Nanobody design against a Parachlamydiales SprT-like domain-containing protein

The site on this SprT-like domain-containing protein from Parachlamydiales poses a mixed chemical problem. Its helices set phenylalanines and isoleucine beside histidine, glutamine and lysine, and nearby loops expose backbone groups. A binder has to cover nonpolar surface while compensating polar groups for the water they lose. All structures and binding outcomes described here are computed predictions, not measurements.

Target sequence: MTFGLFHDPLKLIKINRMLDSNYFPYYFVSFVVYHEMLHYVCPTYVDEKGQKHIHSKAFKEKEKQFKHYKMAQQWIKDNQNYLFNSSYSCI

Starting nanobody: DVQLQASGGGSVQAGGSLRLSCVASQNISSYSNVGWYRQVPGSQRERVALILFGTPLYAGSVEGRFTISRDNAKNSIYLQMNNLKPEDSAVYYCRADDYRPYWGQGTQVTVSS

Numbering is sequential along each chain and follows no antibody scheme. In the starting design, which is the first lead, CDR2 residues Leu50, Leu52, Phe53 and Leu57 cover a patch that includes target Phe3, Phe31, Ile76 and Phe84. Framework Glu63 forms a salt bridge with target Lys77, and CDR3 meets the target's N-terminus. Each candidate is made from the current lead and compared with it.

N27W+G54S+L57W is predicted to be strongly deleterious. In the lead, binder Asn27 and Gly54 only graze the target, while Leu57 sits against target Ile76, Lys77, Gln80 and Phe84. Tryptophan may be too bulky there, but the candidate has no reliable pose to show which change is responsible.

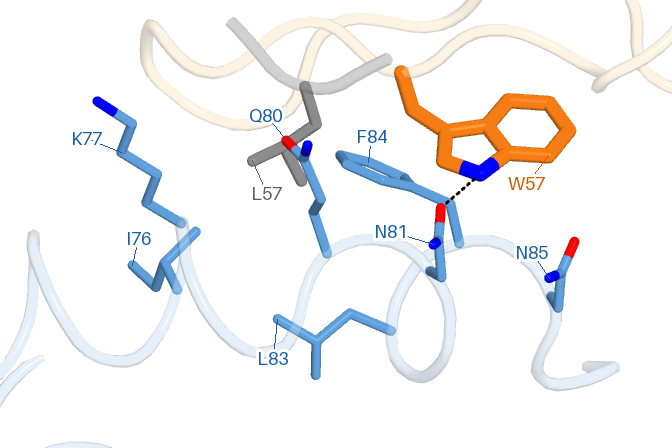
L57W near target Ile76, Gln80 and Phe84, with the old side chain gray, the new one orange and target residues blue. Only one of the repeated predictions is pictured each time, with dashes for its possible hydrogen bonds; a bond that most other predictions lack is treated as absent in the text.

F53I+Y58W+Y99L is predicted to bind much more weakly. Binder Phe53 had contacted target Phe3, Phe31, Val32, His35 and Ile76, Tyr58 had bonded to target Gln80 through its backbone, and Tyr99 had rested on target Leu5. The candidate cannot be placed confidently, though losing the ring at 53 is a plausible cost.

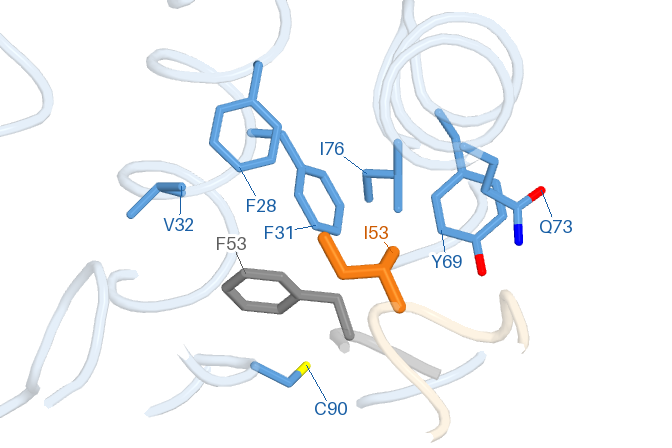
F53I among target Phe31, Val32 and Ile76.

S29F is predicted to weaken binding. Binder Ser29 only brushes target Ile54, yet this single change leaves the pose uncertain. A large ring may disturb CDR1, but the contacts do not explain the loss.

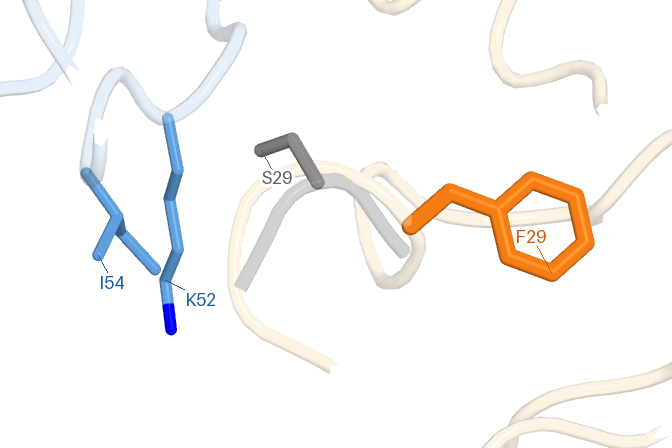
S29F beside target Lys52 and Ile54.

N27L+S29I is predicted to be deleterious. Binder residue 27 trades faint contact with target Lys52 and His53 for packing against Gln51, while Ile29 finds no stable partner. Binder Ser30 loses target Ile54 and binder Phe53 loses target Phe3, suggesting that the new contact comes at the expense of existing ones.

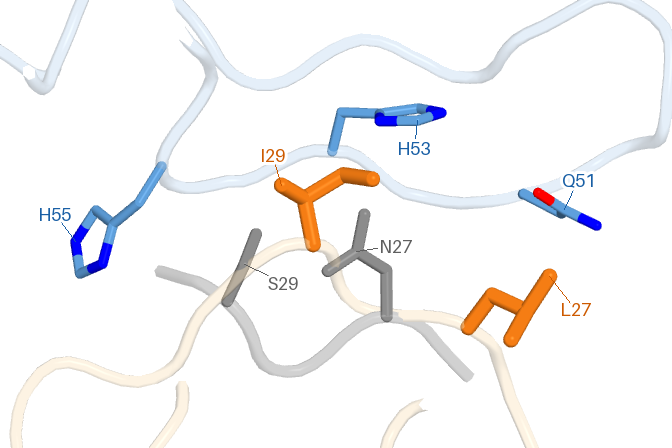
N27L+S29I near target Gln51, His53 and His55, with the old binder overlaid on the new pose.

L57K+R100Q is predicted to weaken binding greatly. No dependable pose emerges. Binder Arg100 had no lasting target contact, so suspicion falls on Lys57, which would put a positive charge beside target Lys77 where leucine had covered nonpolar surface.

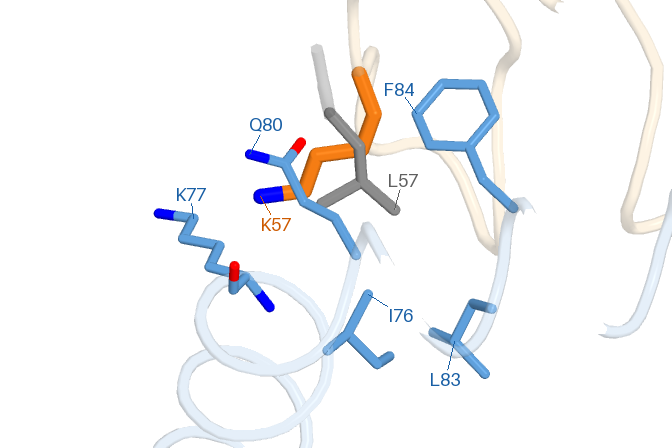
L57K near target Ile76, Lys77 and Phe84.

T55N+D97I is predicted to be neutral. Binder Asn55 keeps threonine's hydrogen bond to target Gln73 and adds contact with Lys77. Binder Ile97 exchanges a hydrogen bond to the target Met1 backbone for packing against Thr2, and binder Tyr58 loses its bond to target Gln80. Gains and losses appear to cancel, and neither change is kept.

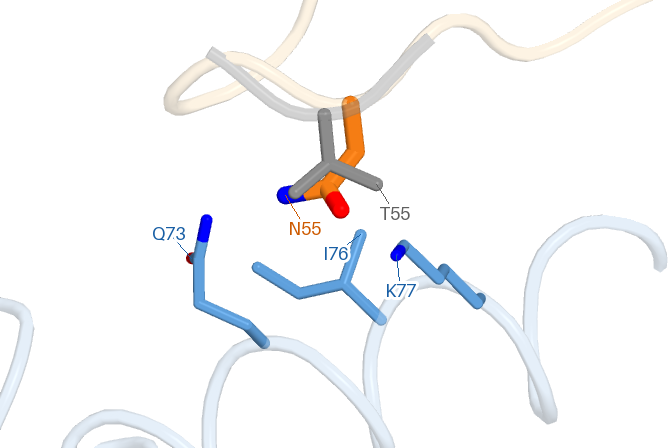
T55N beside target Gln73, Ile76 and Lys77.

S29V+L50N+F53I is predicted to be highly deleterious. It puts a polar amide where binder Leu50 met target Phe84, and removes the ring facing target Phe31 and His35. Either could undermine the nonpolar core, but the pose is unresolved and neither can be separated from S29V.

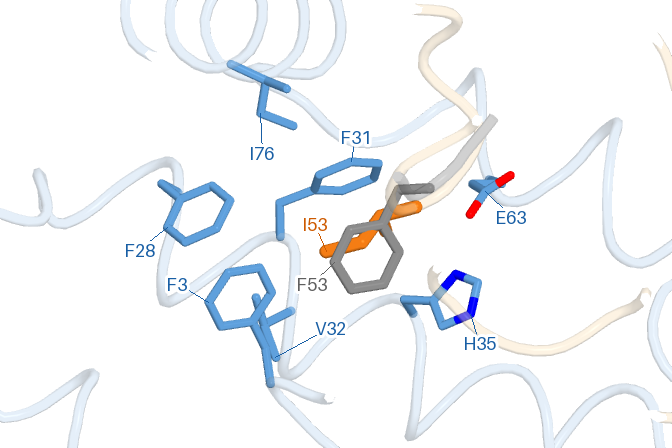
F53I with target Phe3, Phe31, His35 and Ile76.

L52F+T55Y+D98I is predicted to bind far more weakly. In the lead, binder Leu52 and Thr55 both lean on target Ile76, while Asp98 skims the target's N-terminus. Two new rings could crowd that helix, although there is no trustworthy pose to confirm it.

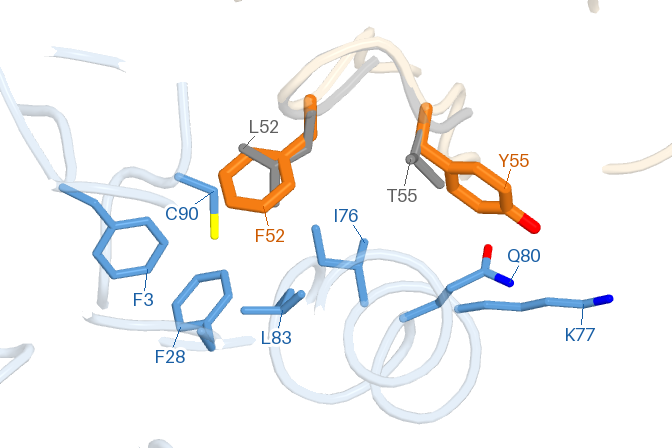
L52F+T55Y near target Phe3, Ile76 and Lys77.

L57F+Y58F+D97N is predicted to weaken binding sharply. The candidate has no well-defined placement. Binder Tyr58 had reached target Gln80 through its backbone, which phenylalanine retains, and Asp97 had bonded to target Met1. A poor fit of the ring replacing Leu57 against target Phe84 is one possible cause.

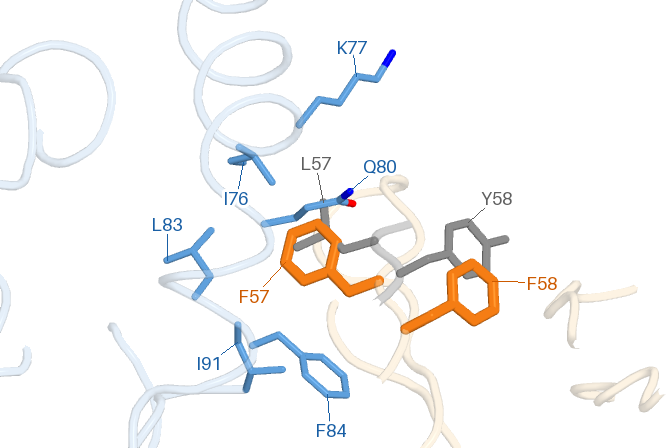
L57F+Y58F near target Lys77, Gln80 and Phe84.

S30M+P56Y+L57H is predicted to be strongly deleterious. Binder Ser30 had contacted target Ile54, and Pro56 lay at the edge of target Lys77. Removing proline may loosen CDR2, and histidine may cover target Ile76 and Phe84 less well than leucine, but the pose is too uncertain to tell.

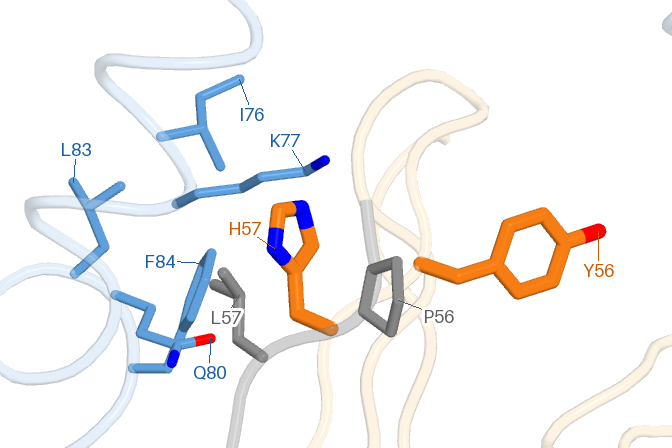
P56Y+L57H near target Ile76, Lys77 and Phe84.

D97N+R100K is predicted to leave binding about the same. Binder Asn97 gives up target Met1 for contact with Thr2 and a hydrogen bond to the Cys90 backbone, while position 100 remains unengaged. Binder Ser30 and Ser32 pick up target His35 without net benefit. The charge at 97 seems dispensable, and the starting design remains the current lead.

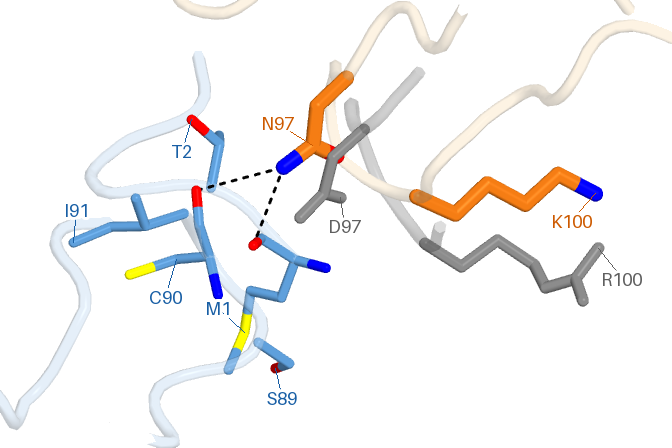
D97N+R100K with target Met1, Thr2 and Cys90.

T55V+Y99R is predicted to strengthen binding and becomes the current lead. Valine resembles threonine with a methyl in place of the hydroxyl, and it trades the hydrogen bond to target Gln73 for packing across Gln73, Ile76 and Lys77. Binder residue 99 moves from target Leu5 to His39. Binder Asn27 and Ser29 gain hydrogen bonds to target Ser56, although Leu52 and Phe53 release target Phe3. Valine may suit the carbon-rich parts of the helix side chains, but neither change is tested alone.

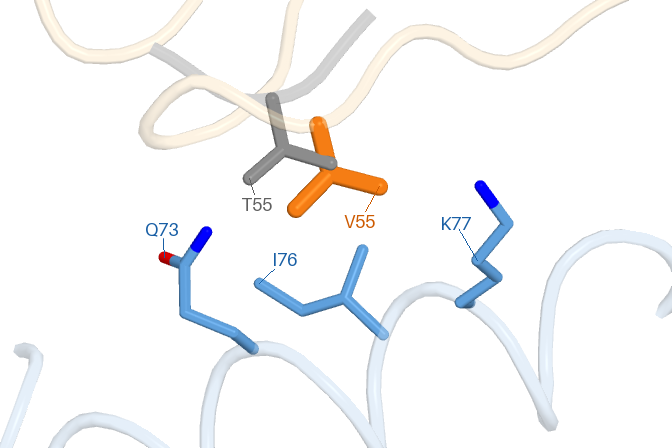
T55V against target Gln73, Ile76 and Lys77.

N27S+S30L+R99Y is predicted to be beneficial, and all three changes carry forward. Binder Ser30 had touched target Phe59 and bonded to His35 through its own backbone, whereas Leu30 spans target His39, Ile54, Ser56 and Phe59. The restored Tyr99 returns to target Leu5 and pairs backbone to backbone with Met1, while Ser27 gives up the bond to target Ser56. Fuller nonpolar burial by leucine is a reasonable explanation, though the other changes may contribute.

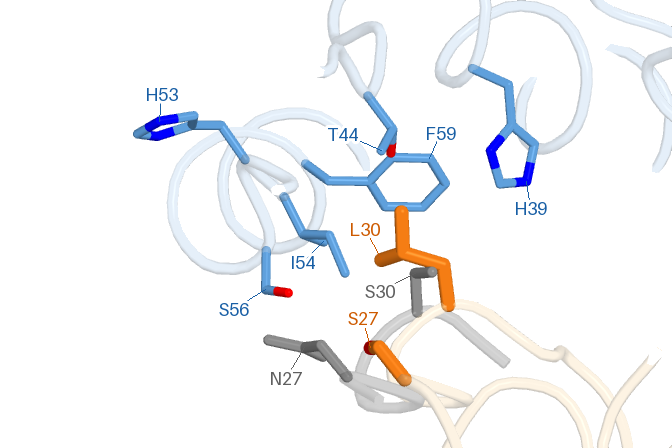
N27S+S30L near target His39, Ile54, Ser56 and Phe59.

With F53Y alone, the nanobody is predicted to bind more tightly, and this becomes the current lead. Binder Tyr53 keeps target Phe3, Phe31, His35 and Ile76, releases Phe28 and Val32, and bonds to Gln73 through its own backbone. Binder Pro56, Leu57 and Glu63 gain a backbone hydrogen bond, packing and a salt bridge, respectively, with target Lys77. The new hydroxyl has no evident partner, so the benefit may come from better seating of CDR2.

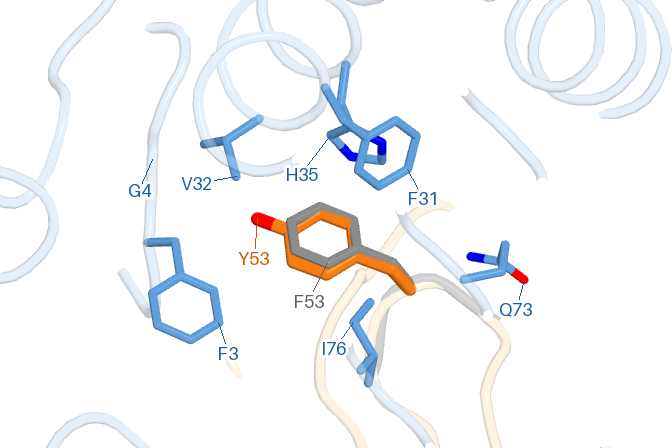
F53Y among target Phe3, Phe31, His35, Gln73 and Ile76.

I28L+L30I+Y53L is predicted to bind much more weakly. The pose shifts, with binder Leu53 losing target Phe3 and Gln73, and Ile30 leaving leucine's patch to graze target His55. Binder residue 28, previously unengaged, only just reaches target Lys52, and Arg47 loses bonds to the backbone of target Ser86 and Tyr88. Shape appears to matter as well as hydrophobicity.

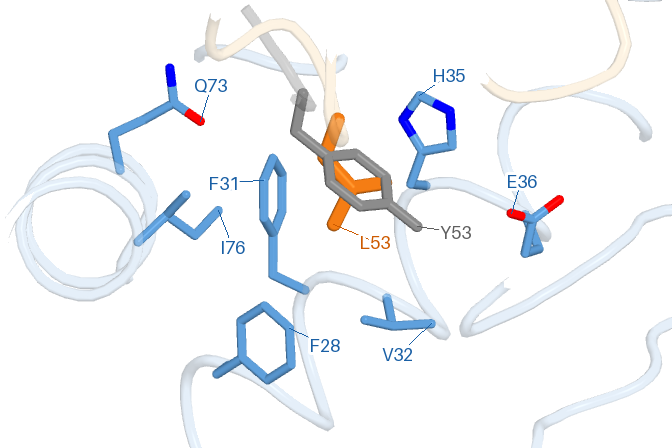
Y53L near target Phe31, His35 and Ile76.

L30V+S32T+R95G is predicted to be severely deleterious. Of leucine's target partners, Val30 retains only Ile54, and binder residue 32 moves its faint contact from target His35 to His55. Gly95 loses arginine's bond to the target Cys90 backbone, and binder Asn33, Tyr37 and Arg47 also lose bonds to that tail. Shorter reach at 30 and a looser hold on the tail may both contribute.

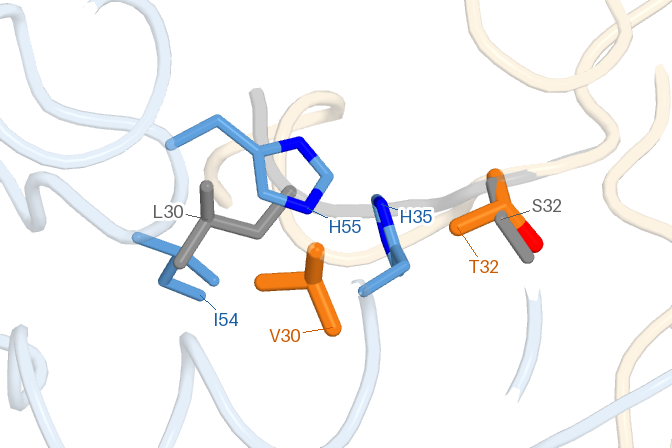
L30V+S32T near target His35, Ile54 and His55, with the old binder overlaid on the new pose.

The best design overall carries N27S+S30L+F53Y+T55V and is predicted to bind far more tightly than the starting nanobody, with a confidently modelled interface.

Final sequence: DVQLQASGGGSVQAGGSLRLSCVASQSISLYSNVGWYRQVPGSQRERVALILYGVPLYAGSVEGRFTISRDNAKNSIYLQMNNLKPEDSAVYYCRADDYRPYWGQGTQVTVSS

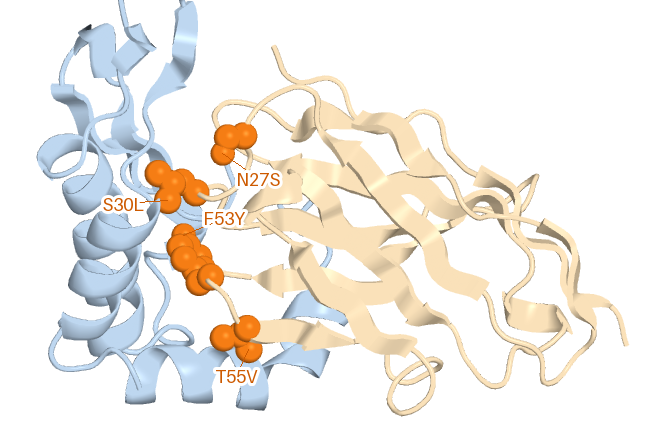
The final complex, with the target pale blue, the binder pale orange and side chains that differ from the start as orange spheres.

The predictions favor a closely fitted, largely nonpolar CDR2 over target Phe3, Phe31, Ile76 and Phe84. That means leucines at binder positions 50, 52 and 57, a compact residue such as valine at 55, and an aromatic ring at 53, where tyrosine is the only improvement isolated by a single change. In CDR1 they favor Leu30, reaching target His39, Ile54 and Phe59. Around this core, binder Asn33, Tyr37, Arg47 and Arg95 hydrogen-bond to the target's C-terminal backbone, Glu63 pairs with target Lys77, and binder residues 97 to 99 hold the target's N-terminus, with some freedom at 97.

The predictions disfavor phenylalanine at binder position 29. They also argue against aromatic or charged replacements for Leu57, aliphatic residues at 53, beta-branched residues at 30 and removal of Arg95, although each of these warnings rests on candidates with several changes.